# Minibinder variants against an Actinomycetospora HTH merR-type domain-containing protein

The starting design is a 65-residue minibinder that rests mainly its first and third helices against the target, an HTH merR-type domain-containing protein from Actinomycetospora.

Starting design: MSRSRRRLKRKYRRLIRAFRRLRRRARGGEPDDEDAQYGVRPTPRAIALLASFLARVREALERPQ

Target: MGAESLDDEDTPALTTGRAAEFLGVRPAFLRSLDAGRILRPERSSGGHRRWSRRQLALAARIRELFDEGLTLTAAAMVVSLQDEVALVTRERDQAHDELDRARRDLSRARRELAAARGEPIALHGPSARVHHARGPGVPTTALRPPFPTPPPQRTPST

Backbone model:
């Protein structure tokens, strides 16, 4: 068994009581997330809820929004959307990085082809003509800012 | 459109519908079955926070890739 450490964030290790103590919430709050199918813990062989560290982090984010006056359902939807916005942003940034790499590779290949056609005198660094076209090279889309992040949440009072 | 943008658009639409229900309740409207389950009247702060967040998500959806 390539046993992951018990500190693995996906390992369902905490009882509801211990999870609630860690978060500073009542156990009923966590049970409400389970009952509403918002956040479902695993069950031990004895039927007891076991929460992972990842689930506690999600519950904390939901709690902060709930304390602002959102319903549990709306708070869960906001948290899910925050994560989806982050994913979309990462995919866009990765696509821009791939485009930048491809543009650099193309520029290198064009220079290598020009050197092969331009004869051995390419070793002398032949002067570019003054009029040579302004090459492509500035990716306009890479300058767009990332998605905004939500504002920080206050500490829950209850 | 990528899979993650399609998921974002779907989740955005769901939250817009939930927002409209919450706003209606804050103005004295009748809760639907989902809202009645929790029985909480949203505060004006919660409505403003959600409206601001939804505007940011819409802006992100309208931005080209």
């Amino acid at each position: 068994m390539g046993a992951e450490s018990l500190d693995d964030e996906d390992t369902p290790a905490l009882t509801t009581g211990r999870a609630a103590e860690f978060l500073g919430v009542r156990p009923a709050f966590l049970r409400s997330l389970d009952a509403g199918r918002i956040l479902r813990p695993e069950r031990s062989s004895g039927g007891h809820r076991r929460w992972s560290r990842r689930q506690l982090a999600l519950a904390a984010r939901i709690r902060e929004l709930f304390d602002e006056g959102l319903t549990l359902t709306a708070a869960a939807m906001v948290v899910s959307l925050q994560d989806e916005v982050a994913l979309v942003t990462r995919e866009r940034d990765q696509a821009h990085d791939e485009l930048d790499r491809a543009r650099r590779d193309l520029s290198r290949a064009r220079r290598e082809l020009a050197a092969a056609r331009g004869e051995p005198i390419a070793l002398h660094g032949p002067s570019a003509r003054v009029h040579h076209a302004r090459g492509p090279g500035v990716p306009t889309t890479a300058l767009r800012p990332p998605f905004p992040t939500p504002p920080p949440q206050r500490t829950p009072s209850t | 459109m990528s899979r993650s943008r399609r998921r974002l658009k779907r989740k955005y639409r769901r939250l817009i519908r939930a927002f409209r229900r919450l706003r209606r309740r804050a103005r004295g409207g009748e809760p639907d079955d989902e809202d009645a389950q929790y029985g909480v009247r949203p505060t004006p702060r919660a409505i403003a926070l959600l409206a601001s967040f939804l505007a940011r998500v819409r802006e992100a959806l309208e931005r080209p890739q």

The structures and binding effects described here, however plausible, are computed rather than measured.

On binder helix 1, Leu8 and Leu15 cover a hydrophobic strip running from target Met77 to Val88, while Arg7 and Lys11 form salt bridges with target Glu84. On binder helix 3, Phe53 sits against target Val78, Leu81 and Gln82. Each trial edits the binder and is compared with the parent, the best design so far.

## p.Lys11Met + p.Tyr12Trp

If p.Lys11Met + p.Tyr12Trp goes ahead, the parent is predicted to remain by far the better binder. Binder Lys11 hydrogen-bonds to target Ser80, lies against Leu81 and pairs with Glu84, whereas binder Tyr12 only grazes target Leu81. The variant cannot be placed reliably. Methionine's lack of a charged amine is a plausible cause, though tryptophan's bulk may contribute. Neither edit is kept.

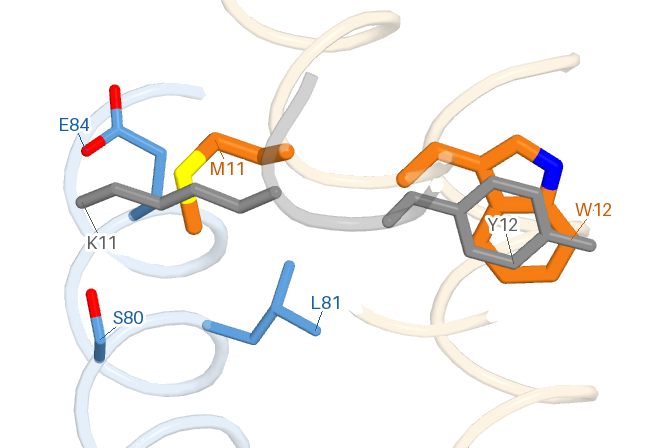
The p.Lys11Met + p.Tyr12Trp variant is laid onto the parent's pose, with old side chains gray, new ones orange and target Ser80, Leu81 and Glu84 blue. Only one of the repeated predictions is pictured each time, with dashes for its possible hydrogen bonds; the text counts only contacts that most of the models share.

## p.Val57Ala

With p.Val57Ala in place, binding is expected to increase relative to the parent. On binder helix 3, valine contacts target Val85, while the alanine meets Leu81 instead. Helix 1 adjusts too: binder Leu8 gains contact with target Leu81 as binder Lys11 and Leu15 lose it. The smaller side chain may let the helices settle more comfortably. The edit is carried forward.

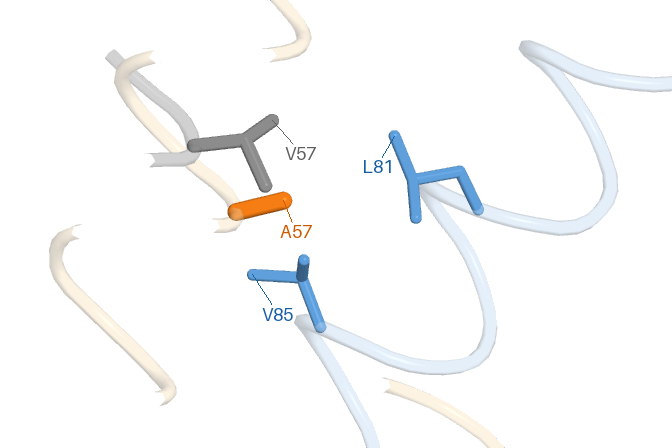
The p.Val57Ala edit is shown with target Leu81 and Val85.

## p.Arg7Ala

Introducing p.Arg7Ala is predicted to lower binding. Alanine at this helix 1 position still touches target Glu84 but cannot make arginine's salt bridge. Both charge and side-chain surface disappear, so this trial alone cannot say which matters. The parent stays.

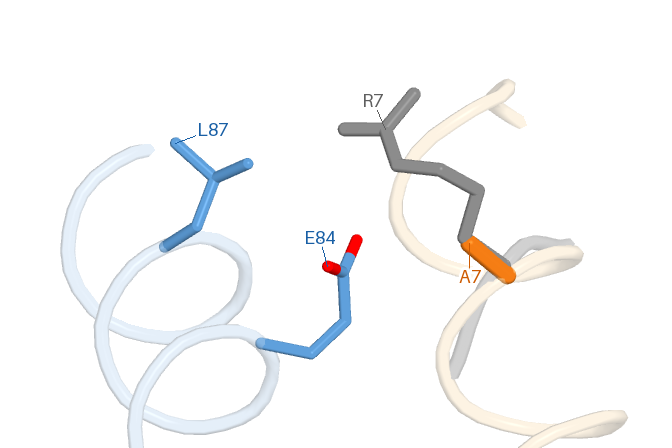
The p.Arg7Ala edit is shown with target Glu84 and Leu87.

## p.Arg7Val + p.Leu22Ala

Introduced into the parent, p.Arg7Val + p.Leu22Ala produces a predicted gain in binding. Binder Val7, like alanine, touches target Glu84 without a salt bridge, so that bridge appears dispensable. Farther along helix 1, Ala22 gives up leucine's faint contact with target Ala74. Valine may offer packing surface that alanine lacks, or the second edit may supply the gain. Both are carried forward.

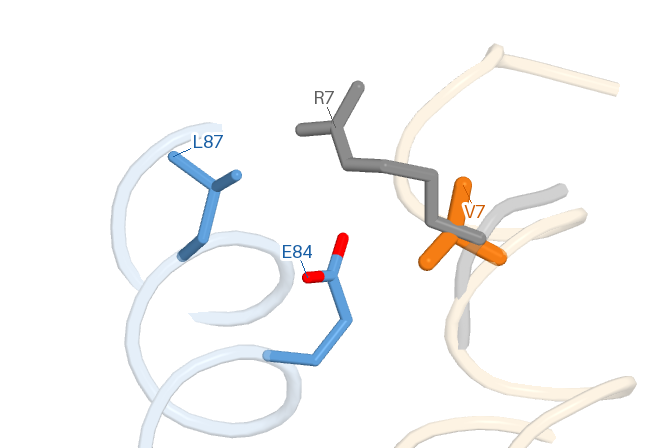
The p.Arg7Val edit is shown with target Glu84 and Leu87.

## p.Leu8His + p.Ala36His

If p.Leu8His + p.Ala36His is made, the parent is expected to bind far better than the variant. Binder Leu8 nestles among target Leu81, Glu84, Val85 and Val88, while Ala36 on binder helix 2 has no lasting target contact. No dependable pose emerges for the variant. A polar imidazole in that largely hydrophobic patch is the likelier problem, although the edits are not tested separately. Both are dropped.

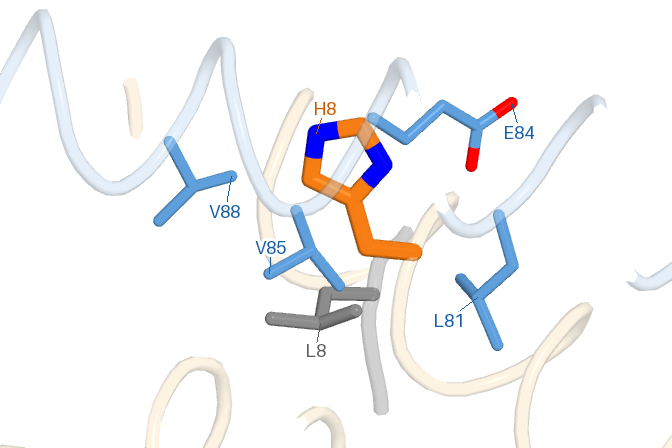
The p.Leu8His edit is shown with target Leu81, Glu84, Val85 and Val88.

## p.Arg5Phe + p.Arg63Leu

Once p.Arg5Phe + p.Arg63Leu is applied, binding is expected to fall sharply. In the parent, Arg5 on helix 1 touches target Val88, and Arg63 in the binder's tail lies against target Arg92 despite their like charges. Neither replacement keeps a steady contact. The binder shifts, and its Ser4 loses target Leu87 and the hydrogen bond to Glu91. A new salt bridge from binder Glu62 to target Arg92 apparently cannot compensate. The parent stays.

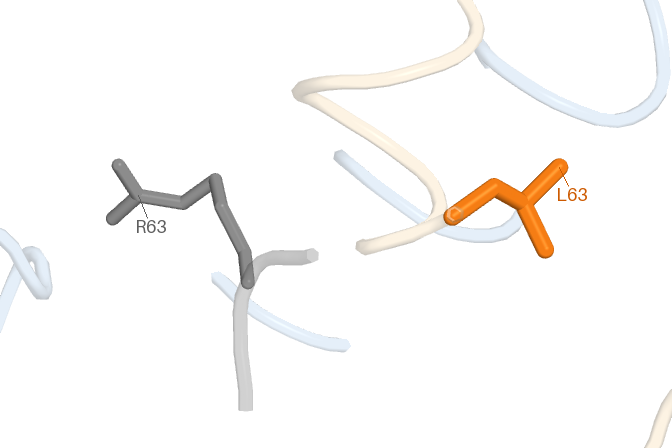
The p.Arg63Leu edit is shown with the parent laid onto the variant's pose.

## p.Gly39Pro

Introducing p.Gly39Pro is predicted to leave binding about the same. The backbone of binder Gly39, in a loop, hydrogen-bonds to target Thr71, whereas proline makes no steady contact. That bond therefore seems to contribute little. The edit is not kept.

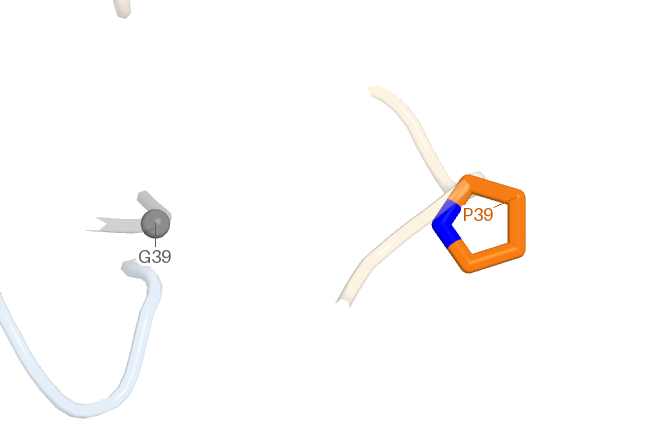
The p.Gly39Pro edit is shown with the parent laid onto the variant's pose.

## p.Pro64Ala

Made in the parent, p.Pro64Ala produces essentially no change in modelled binding. This tail position trades a glancing contact with target Arg92 for one with Val88, and binder Arg5 loses its own contact with target Val88. These contacts appear peripheral, and the parent is retained.

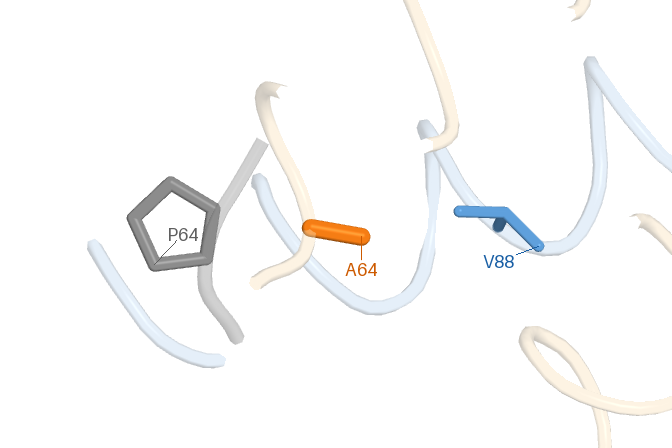
The p.Pro64Ala edit is shown with target Val88.

## p.Gln37Val + p.Arg63Ile

If p.Gln37Val + p.Arg63Ile goes ahead, the parent is predicted to be much the stronger binder. Gln37 on binder helix 2 only brushes target Thr71 and Thr73, and valine loses even that. Binder Ile63 gives up target Arg92, the pose shifts, and binder Ser4 again loses its contacts. Two variants with a hydrophobic replacement for Arg63 now behave alike, suggesting that this arginine helps hold the pose, though neither isolates it. Both edits are dropped.

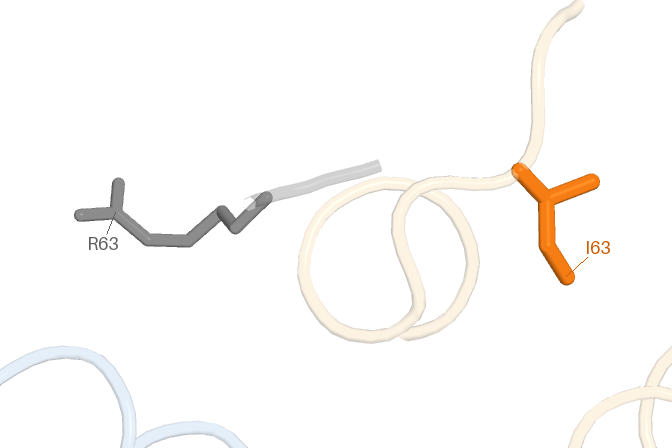
The p.Arg63Ile edit is shown with the parent laid onto the variant's pose.

## p.Ile16Leu

With p.Ile16Leu in place, binding is expected to increase. Neither residue at this helix 1 position has steady contact with the target, so contacts do not explain the gain. Leucine generally suits helices better than beta-branched isoleucine and may stabilize the binder's fold. The edit is carried forward.

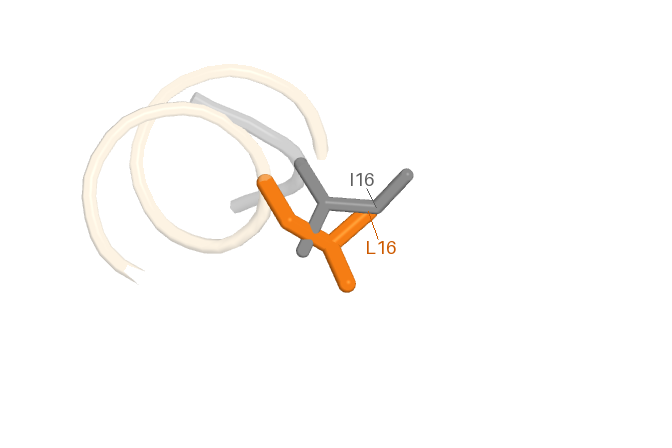
The p.Ile16Leu edit is shown with no target residue close enough to draw.

## p.Leu50Phe + p.Ala57Tyr

Introducing p.Leu50Phe + p.Ala57Tyr is predicted to lower binding greatly. On binder helix 3, Leu50 meets target Leu70 and Ala57 meets target Leu81. With aromatic rings at both positions, the variant has no reliable placement. Crowding would fit the earlier preference for alanine over valine at position 57, but either ring could be responsible. The parent stays.

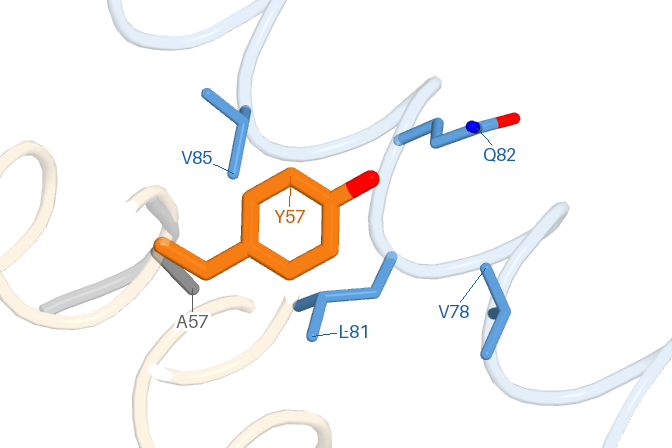
The p.Ala57Tyr edit is shown with target Val78, Leu81, Gln82 and Val85.

## p.Pro42Ser + p.Leu50Val

Introduced into the parent, p.Pro42Ser + p.Leu50Val produces a gain in computed binding. Binder Val50 keeps leucine's contact with target Leu70, while loop position 42 has no steady contact before or after. Nearby, binder Gly39 gains a backbone hydrogen bond to target Thr71, and binder Arg41 settles against the same threonine. Elsewhere, binder Leu15 loses target Val78, and binder Pro64 its backbone bond to target Arg92. A freer loop, a smaller side chain or both may improve the fit. Both edits are carried forward.

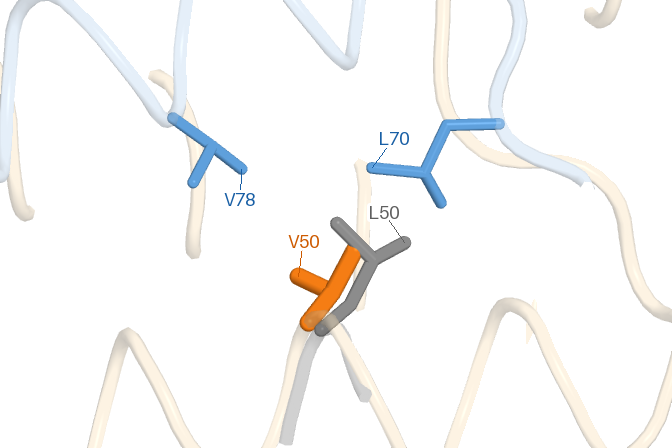
The p.Leu50Val edit is shown with target Leu70 and Val78.

## p.Phe53Met

If p.Phe53Met goes ahead, the variant is expected to roughly match the parent. Phenylalanine on binder helix 3 touches target Leu65, Val78 and Gln82, and methionine keeps the latter two while exchanging Leu65 for Leu81. A flexible hydrophobic chain seems able to stand in for the ring. The parent is retained.

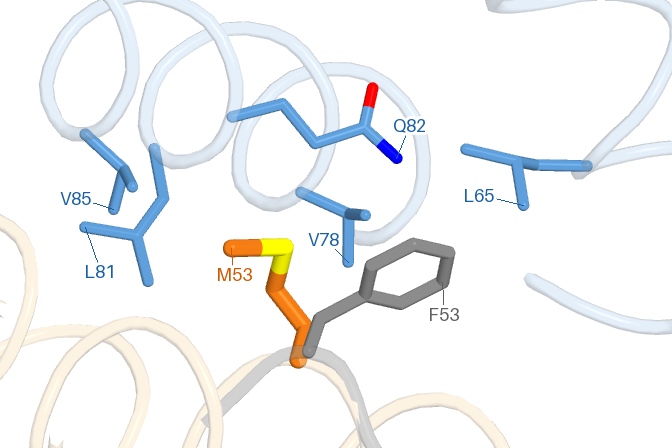
The p.Phe53Met edit is shown with target Leu65, Val78, Leu81, Gln82 and Val85.

## p.Leu15Tyr

Once p.Leu15Tyr is applied, binding is expected to decrease. On binder helix 1, tyrosine keeps leucine's contact with target Met77 and adds Leu81 and a hydrogen bond to Ser80. However, binder Lys11 stops packing against target Ser80, binder Arg14 loses target Met77, and binder Gly39 loses its bond to target Thr71. The larger ring may gain its contacts at the expense of others. The edit is dropped.

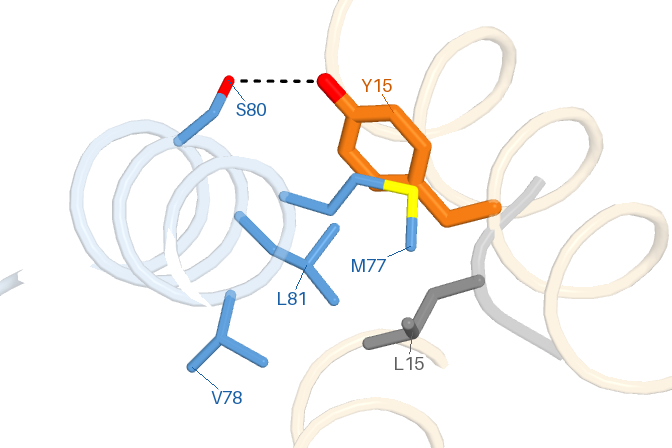
The p.Leu15Tyr edit is shown with target Met77, Val78, Ser80 and Leu81.

## p.Ala46Ser

Introducing p.Ala46Ser is predicted to leave binding about level. Both alanine and serine at this helix 3 position only skim target Gly69 and Leu70, and the added hydroxyl finds no hydrogen-bond partner on the target. The parent stays.

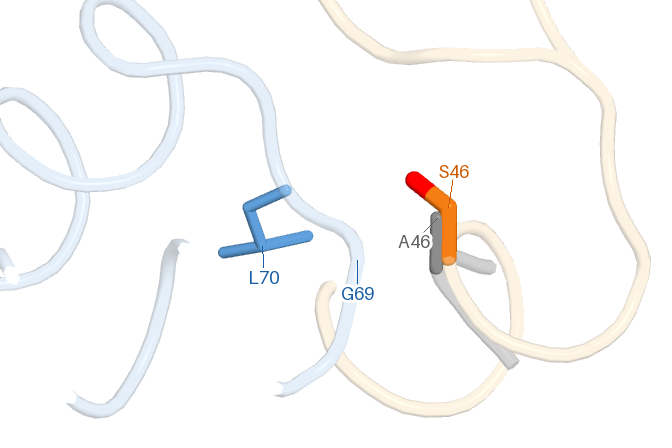
The p.Ala46Ser edit is shown with target Gly69 and Leu70.

## p.Leu8Trp + p.Arg41Ser

Made in the parent, p.Leu8Trp + p.Arg41Ser produces a large loss in predicted binding. Binder Trp8 touches target Leu81 and Glu84 but gives up leucine's contacts with Val85 and Val88, and binder Ser4 loses target Leu87 and Glu91. In the binder's loop, Ser41 keeps the hydrogen bond to the backbone of target Gly69 but loses Thr71. The indole may be too bulky for helix 1 to seat properly, though the loop edit could share the cost. Neither is kept.

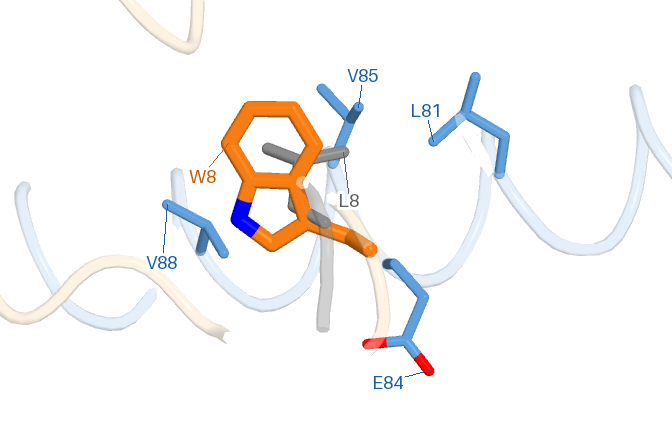
The p.Leu8Trp edit is shown with target Leu81, Glu84, Val85 and Val88.

## The resulting design and the target's preferences

The best design overall carries p.Arg7Val + p.Ile16Leu + p.Leu22Ala + p.Pro42Ser + p.Leu50Val + p.Val57Ala. It is predicted to bind far better than the start, with a confidently modelled interface.

Final design: MSRSRRVLKRKYRRLLRAFRRARRRARGGEPDDEDAQYGVRSTPRAIALVASFLARAREALERPQ

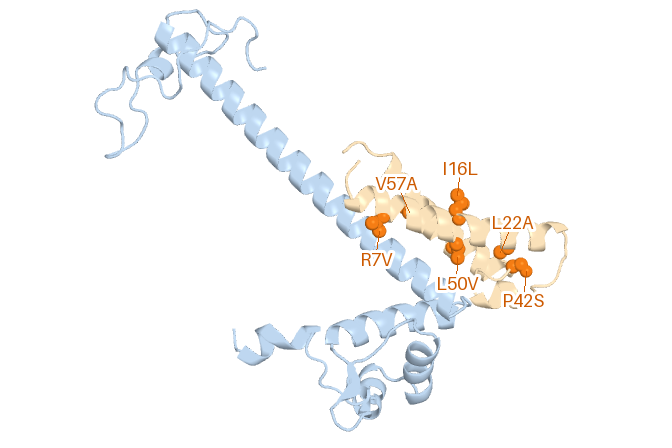
The whole complex is shown with the target pale blue, the binder pale orange and side chains that differ from the start as orange spheres.

On binder helix 1, the predictions favor medium-sized aliphatic side chains: Leu8 against target Val85 and Val88, and Leu15 against target Met77. Polar contacts flank them, from binder Lys11 to target Ser80 and Glu84 and from the untested binder Ser4 to target Glu91. Binder position 7 can do without a charge when Val7 accompanies Ala22, and leucine is preferred at position 16, away from the interface.

On binder helix 3, they favor phenylalanine or methionine at 53 against target Val78, a small alanine at 57 against target Leu81, and valine at 50, tested together with Ser42, against target Leu70. Binder Arg63 appears worth keeping despite the nearby positive charge of target Arg92.

The predictions disfavor alanine at binder position 7 and tyrosine at 15. On the evidence of paired edits only, they also argue against histidine or tryptophan at 8, removing the charge at 11, aromatic rings at 50 and 57, and aliphatic replacements at 63.